Designing a minibinder against a Bacteroidota kinase-domain protein

The target is a phosphoribulokinase/uridine kinase domain-containing protein from Bacteroidota, and the sequence used here may be one domain of it. Its site is a largely helical surface rich in positively charged lysine and arginine.

Target sequence: MYENVLIINKKHKKAAKTILEKVLAEKTEKYIIAISGEVGAGKAEIAHVLGRKLKKRGIKLKTMYLDNYYKIPPALRTEWRKEHGLDSIGPHEINWEQVKKNVHDFIEGNRSIMPLVDLMNDQVDQLMTDFKNIEILIISGLYAIELEEADLKVFIELTYRETLDVQRESEKEELDDFRMKVLEQEHKAVQALKHKADFFVDFDTALEIFHL

The starting design, a 73-residue minibinder: GIPMIEAQIATVQAQMATLEGSVDIKWAAEDEGEPDTDQSGYTLPELLAMLVVLDEMEDALDEELDKAEEAAQ

The predicted pose of the binder on its target:
């Protein structure tokens, strides 16, 4: 996650603890956790805390970030979307063939080559991962619960409208008019997947009161 | 006060991140035959036990922060 510093607070830790309890009760030799939610909802933060809690128990894991699996590289994506319209925004932007190949390698315990976006050099690099002894795969991204192979499908209910301040602070992109239209389209696409969730993270709507 | 508790939480989180790095190195050495370049001086069981203790300390500090925030307003 280039240039992003994770800001982990109590809500992320509480959510990760609840997810951990379910994982420990249901875990098999190869177990897949998909974490979906809108921009700024806390997917990476929850995945990181969950990962730490698994590690301390001696459980080996890897995290796949779907941000690395877009068909159109980050530098070209905004212009591509402008040229092809807002309807082009959604799960079809993800290279699911590559995702499923890497997921299959996890299930089989194979060595796998996974994409890693390098924003600094405007390139998509390749990262070798050996899944032989990896017991848990965490898949984090807007549309992660689309993946049928996931054993636990987690949906974070916080919407992009509630996370605008977080986005401004971590900003890789300005929140201009087009970006707001992209966020709205992603919101619609993410909400359309909510019915696939096994487990919901519902941050108290009164969290804004506690944060004041 | 609240800033002191927050600083303690940040310190514990940094300590955990360091130990996680050591665990990653040792697991790679164990599983892939990579050189064990970990400089911590601890064994893998010791590292895992220390992570458990630090995680418990973070939980306790989170509770202290809750109490301090309630007392403030």
């Amino acid at each position: 996650m280039y240039e992003n510093v994770l800001i982990i607070n109590k809500k992320h830790k509480k959510a990760a603890k609840t997810i951990l309890e379910k994982v420990l009760a249901e875990k098999t030799e190869k177990y897949i956790i998909a974490i979906s939610g809108e921009v700024g909802a806390g997917k990476a933060e929850i995945a990181h805390v969950l990962g730490r809690k698994l590690k301390k128990r001696g459980i080996k894991l890897k995290t796949m970030y779907l941000d690395n699996y877009y068909k159109i590289p980050p530098a070209l994506r905004t212009e591509w979307r402008k040229e092809h319209g807002l309807d082009s925004i959604g799960p079809h932007e993800i290279n699911w063939e590559q995702v499923k190949k890497n997921v299959h390698d996890f299930i089989e315990g194979n060595r796998s080559i996974m994409p890693l976006v390098d924003l600094m050099n405007d390139q998509v690099d390749q990262l070798m991962t050996d899944f032989k002894n990896i017991e848990i795969l965490i898949i984090s991204g807007l549309y992660a619960i689309e993946l049928e192979e996931a054993d636990l499908k987690v949906f974070i209910e916080l919407t992009y409208r509630e996370t605008l301040d977080v986005q401004r602070e971590s900003e890789k992109e300005e929140l201009d008019d087009f970006r707001m239209k992209v966020l709205e389209q992603e919101h619609k696409a993410v909400q359309a997947l909510k019915h696939k969730a096994d487990f919901f993270v519902d941050f108290d709507t009164a969290l804004e009161i506690f944060h004041l | 006060g609240i800033p002191m508790i927050e600083a303690q939480i940040a310190t514990v989180q940094a300590q955990m991140a360091t130990l996680e790095g050591s665990v990653d190195i040792k697991w790679a050495a164990e599983d892939e035959g990579e050189p064990d370049t970990d400089q911590s001086g601890y064994t893998l069981p010791e590292l895992l036990a220390m992570l458990v203790v630090l995680d418990e300390m973070e939980d306790a500090l989170d509770e202290e922060l809750d109490k301090a925030e309630e007392a403030a307003q």

All structures and binding outcomes here are computed predictions, and none has been measured in the laboratory.

Two binder helices meet the target. On the first, M16 rests against target R52, E20 and D24 form salt bridges with target K55, W27 lies across target K55, G58 and K60, and E30 and D31 pair with target K60. On the second, L48, L51 and V52 gather around target K56, while D55, E58, D59, D62 and D66 form a row of salt bridges. Each step mutates the working design, meaning the best one so far, and is judged against it.

Step 1, M16D+L48Q, is predicted to be severely damaging. Binder M16 and L48 lie against target R52 and K56 respectively, and the variant cannot be placed reliably. The polar replacements may suit the hydrocarbon stems of those target side chains poorly, though their effects cannot be separated.

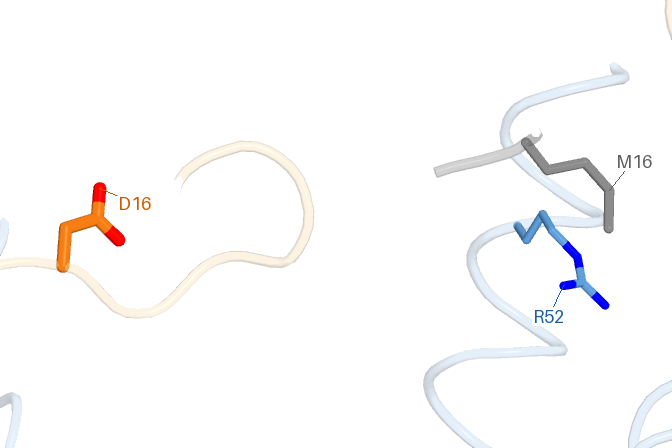
M16D overlaid on the earlier pose, with the old side chain in gray, the new one in orange and target R52 in blue. Throughout, dashed lines are the polar contacts of just the one model drawn; the text goes by what most predictions agree on, which may be fewer bonds.

In step 2, D31S+E58D is predicted to be tolerated, with essentially no change. Binder S31 gives up target K60 and N133 and only grazes target D130, while D58 keeps the bridge to target K13 but loses R52. New contacts, including binder D59 with target K53, may compensate. The starting design is retained.

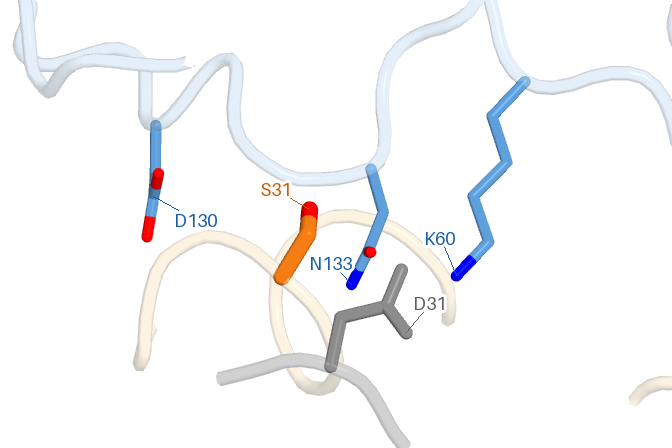
D31S with target K60, D130 and N133.

Step 3 makes D55Y, which is predicted to be highly damaging. The aspartate bridges target K53 and K56, and with tyrosine no dependable complex emerges. Losing a compact negative charge between two lysines is a likely cause, perhaps compounded by the ring's bulk.

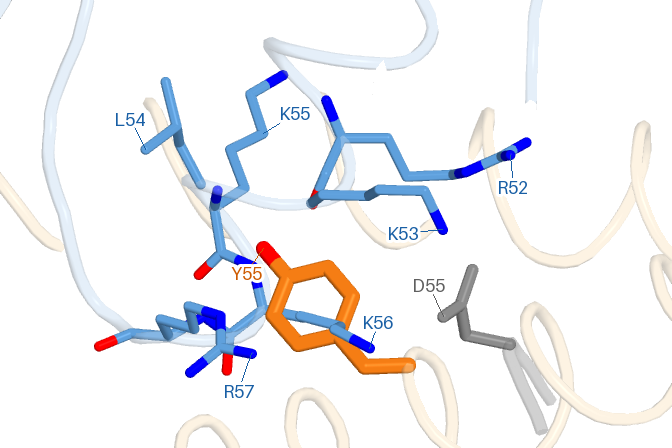
D55Y overlaid on the earlier pose, with target residues R52 through R57.

M57T+D66E, in step 4, is predicted to be advantageous and enters the working design. Binder position 57 has no consistent target contact before or after, while the longer acid at 66 pairs with target K14 instead of K10. Binder M16 and E20 also shift toward target K56. Extra reach may help, but neither mutation is tested alone.

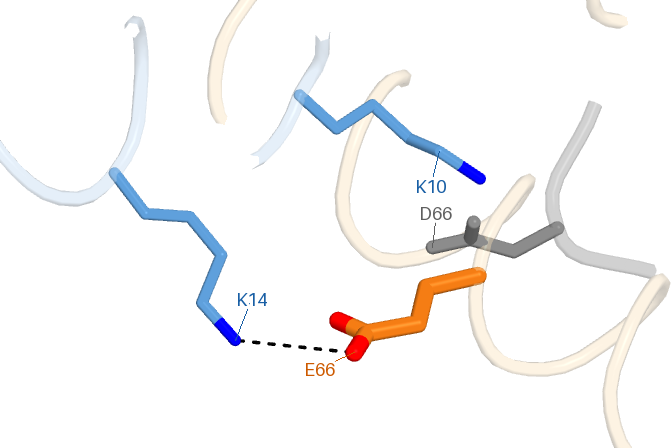
D66E with target K10 and K14.

For step 5, Q13E is predicted to be advantageous. The glutamine only brushes target K13, whereas the glutamate forms a salt bridge with target R52. Because the two side chains are nearly the same size, the added charge probably explains the gain. The working design now carries Q13E+M57T+D66E.

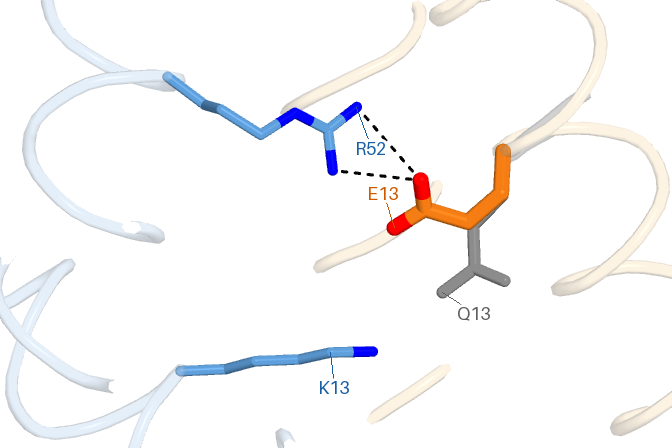
Q13E with target K13 and R52.

Step 6 combines E20Q+E66D and is predicted to be damaging. Neutral binder Q20 rests on target K55 in place of bridging R52 and K56, and binder E13 turns from target R52 to K13. Although binder D66 pairs with both target K10 and K14, this may not offset the losses around R52. Both mutations are discarded.

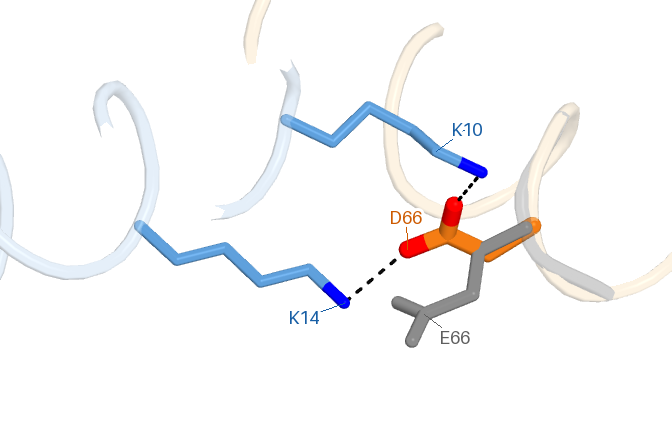
E66D with target K10 and K14.

At step 7, L51F is predicted to be strongly damaging. Phenylalanine retains the leucine's contact with target K56 and adds R52, but binder M16 loses target K56, and binder E20 exchanges its two bridges for one with target K55. The larger ring seems to disturb its neighbours, so a locally added contact can accompany a poorer design.

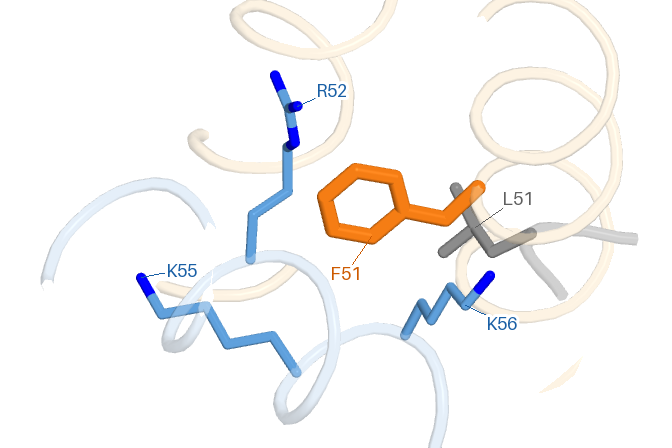
L51F with target R52, K55 and K56.

V23W follows in step 8 and is predicted to be very damaging. Tryptophan settles on target K55, which valine scarcely reaches, while binder W27 loses its contact with that lysine. The two rings may compete for one surface. Binder E13 and M16 also part from target R52 and K56 respectively.

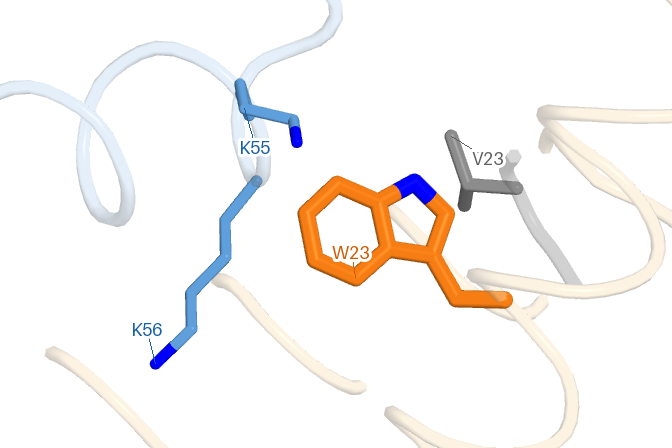
V23W with target K55 and K56.

The step 9 pair, L48V+D55K, is predicted to be severely damaging. In the working design, binder L48 touches target K56 and G58, and binder D55 bridges target K53, K56 and R57. The variant has no trustworthy placement. A positive charge among three basic residues should be repelled, though shortening the leucine may also contribute.

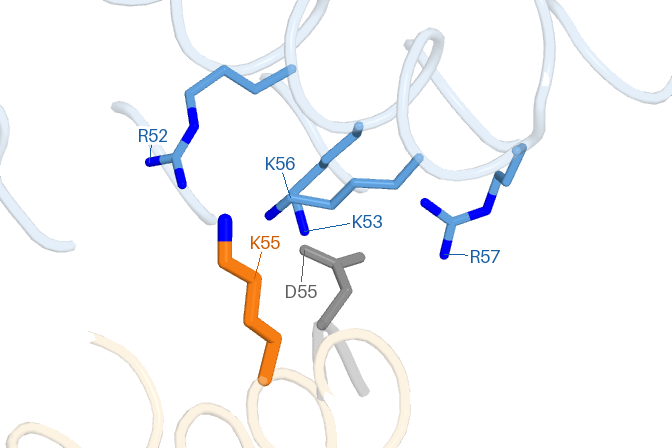
D55K overlaid on the earlier pose, with target R52, K53, K56 and R57.

Step 10 introduces E20F+V52R, predicted to be highly damaging. Binder F20 lies against target R52, K55 and K56 but cannot form the glutamate's salt bridges. The binder's new arginine loses the valine's contact with target R57 and only skims target K56. Binder E13 and D55 lose their bridges to target R52 and R57 respectively. Both mutations make the binder less negative, which probably suits this surface badly.

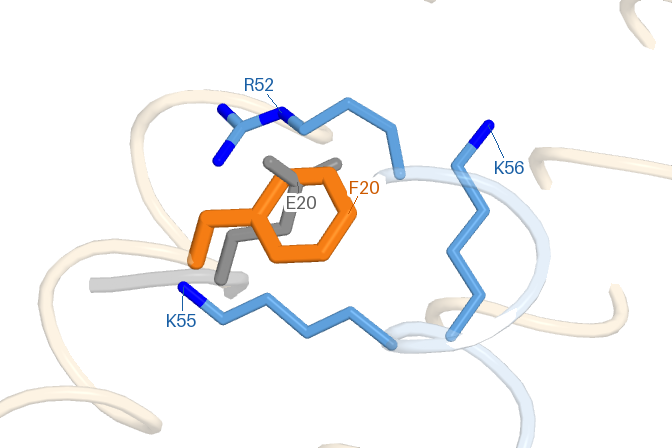
E20F with target R52, K55 and K56.

With E30Q+D55W, step 11 is predicted to be strongly damaging. Beforehand, binder E30 makes only marginal contact with target K60, while D55 sits among its basic partners; afterward, the binding arrangement is uncertain. Given the result for tyrosine in step 3, the tryptophan is the likelier cause, although it is not isolated here.

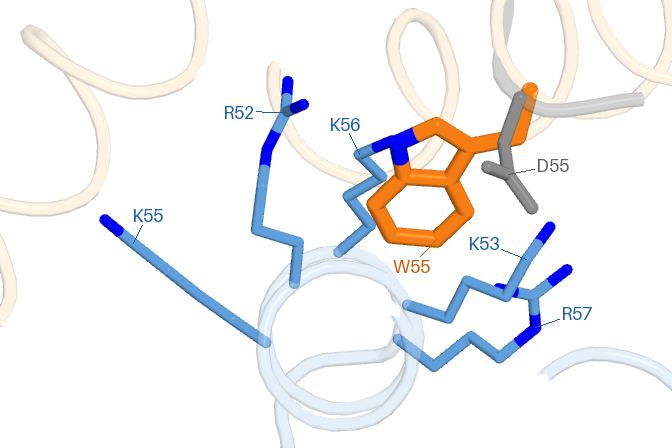
D55W overlaid on the earlier pose, with target residues including K53, K56 and R57.

In step 12, D59Q alone is predicted to be severely damaging. The aspartate lies against target K17 and pairs with target K53, and the glutamine variant yields no reliable complex. An amide can form hydrogen bonds but not salt bridges, which suggests that polarity without charge is insufficient here.

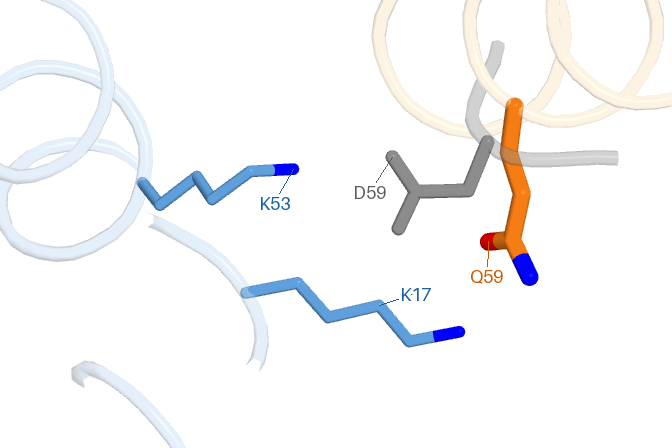
D59Q with target K17 and K53.

Step 13, A28K+L48H, is predicted to be very damaging. Binder A28 has no regular target partner, whereas L48 covers target K56 and G58. The variant cannot be positioned with confidence. Histidine may be a poor substitute for the leucine's nonpolar surface, the lysine may add repulsion, or both.

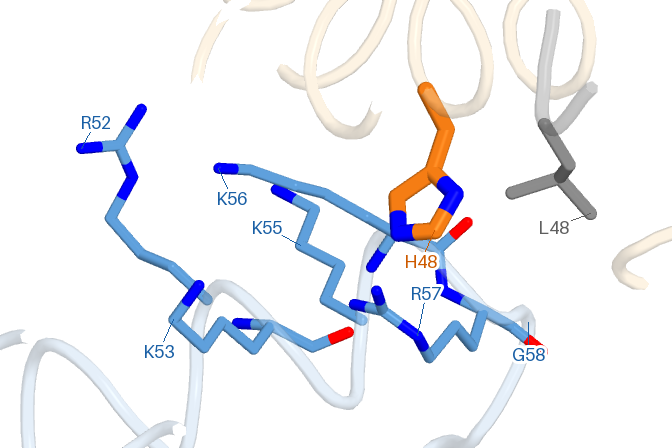
L48H overlaid on the earlier pose, with target residues including K56, R57 and G58.

M16Y+E20A makes up step 14 and is predicted to be highly damaging. Where methionine touches target K56, tyrosine lies on target R52 and hydrogen bonds to its backbone. Alanine forfeits the glutamate's bridges to target R52 and K56, and binder E13 leaves that arginine too. The new hydrogen bond plausibly cannot repay the lost charge pairs.

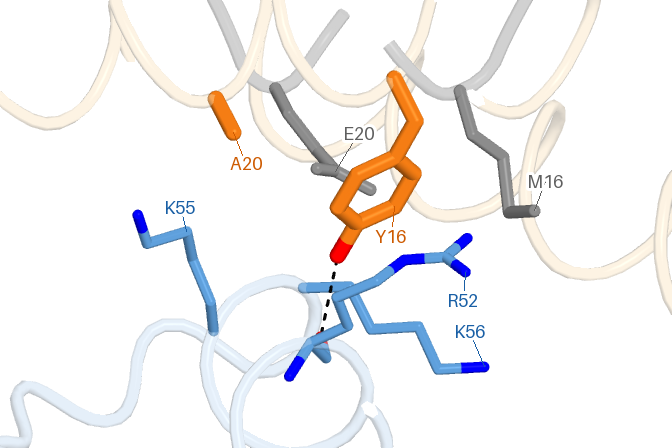
M16Y+E20A with target R52, K55 and K56.

At step 15, I9M+L51Y is predicted to be strongly damaging. Binder I9 hardly reaches target K13, while L51 sits against target K56, and no convincing complex remains once they change. The result agrees with step 7 in suggesting that binder position 51 accommodates a ring poorly, though I9M may share the cost.

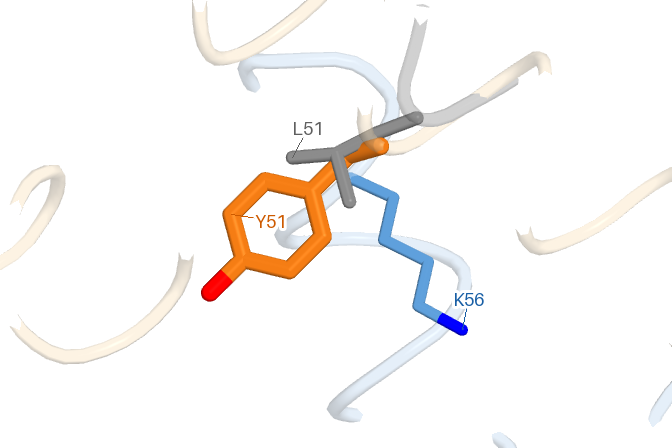
L51Y with target K56.

Step 16 brings L48I+D55L, which is predicted to be severely damaging. The variant's contacts cannot be assigned reliably. Leucine is close to aspartate in shape but cannot bridge target K53, K56 and R57, which again points to lost charge. Isoleucine's different branching could also spoil the fit against target K56 and G58.

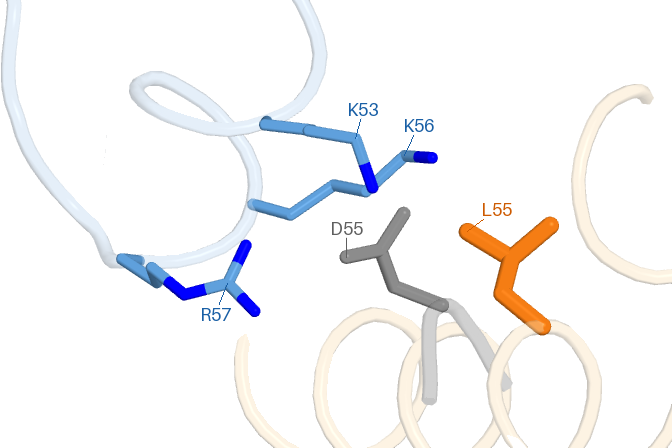
D55L overlaid on the earlier pose, with target K53, K56 and R57.

E63D, in step 17, is predicted to be tolerated, making no appreciable difference. The glutamate has no persistent target contact, and the aspartate just grazes target K14. Keeping the charge at a peripheral position presumably disturbs little. The mutation is not carried forward.

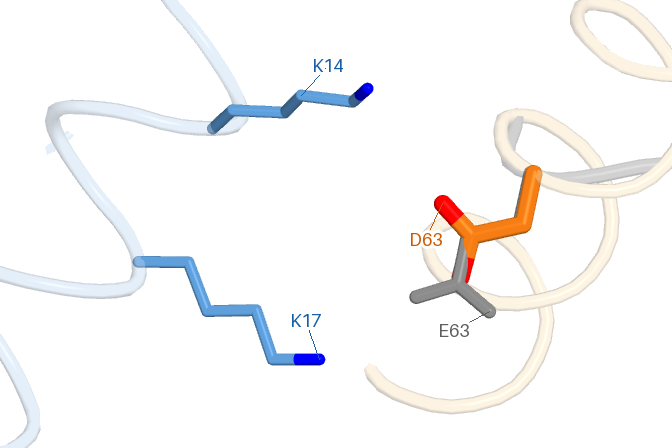
E63D with target K14 and K17.

In step 18, D24S+V53A is predicted to be advantageous, and both mutations are kept. Serine gives up the salt bridge to target K55, and binder position 53 has no consistent partner in either form. Binder D31 gains packing against target N133, while binder E20 loses its bridge to target K56. These contacts do not readily explain the improvement.

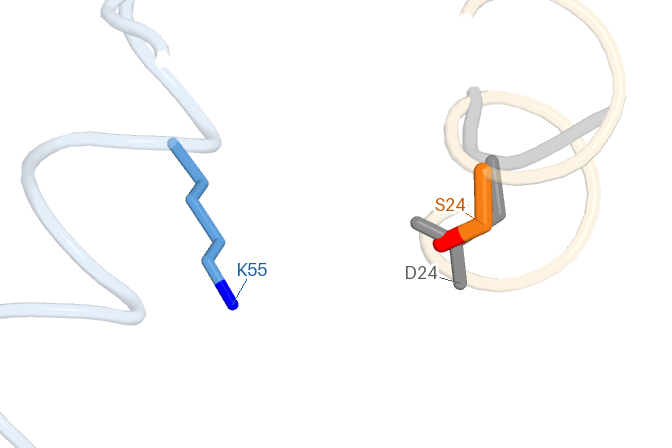
D24S with target K55.

The best design overall carries Q13E+D24S+V53A+M57T+D66E. It is predicted to be far better than the start, and its interface is modelled with confidence.

Final sequence: GIPMIEAQIATVEAQMATLEGSVSIKWAAEDEGEPDTDQSGYTLPELLAMLVALDETEDALDEELEKAEEAAQ

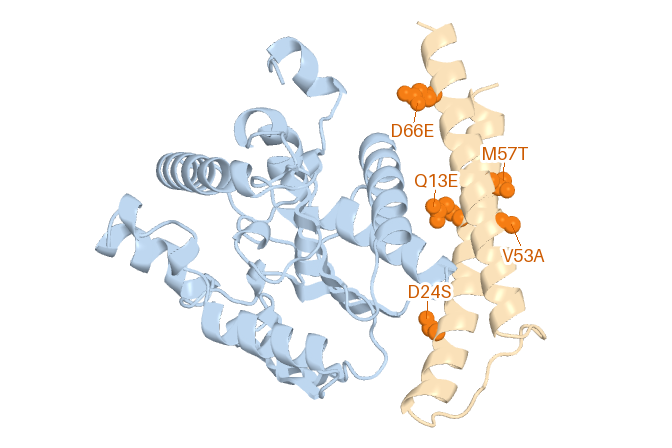
The final complex, with the target in pale blue, the binder in pale orange and side chains that differ from the start as orange spheres.

Against this target, the predictions favor a binder that surrounds a small nonpolar patch with acids. On the second helix, they favor aspartate at 55, facing target K53, K56 and R57, and at 59, facing target K17 and K53; replacing either alone is strongly disfavored in the variants tried. Binder E58 and D62 continue the row at target K13, with E66 at target K14 and E69 at target K10. On the first helix, glutamates at 13 and 20 pair with target R52, although only the benefit of E13 is isolated. Binder E30 and D31 pair with target K60, but not every salt bridge appears necessary, since variants lacking D31 or D24 fare as well or better.

For the nonpolar patch, the predictions favor keeping binder M16, L48 and L51 against target K56, V52 against target R57, and W27 across target K55, G58 and K60, though W27 itself is never varied. They argue against new aromatic rings at binder positions 23, 51 and 55. On the weaker evidence of paired mutations, they also argue against replacing binder M16, E20 or L48, and against adding positive charge near this already basic site.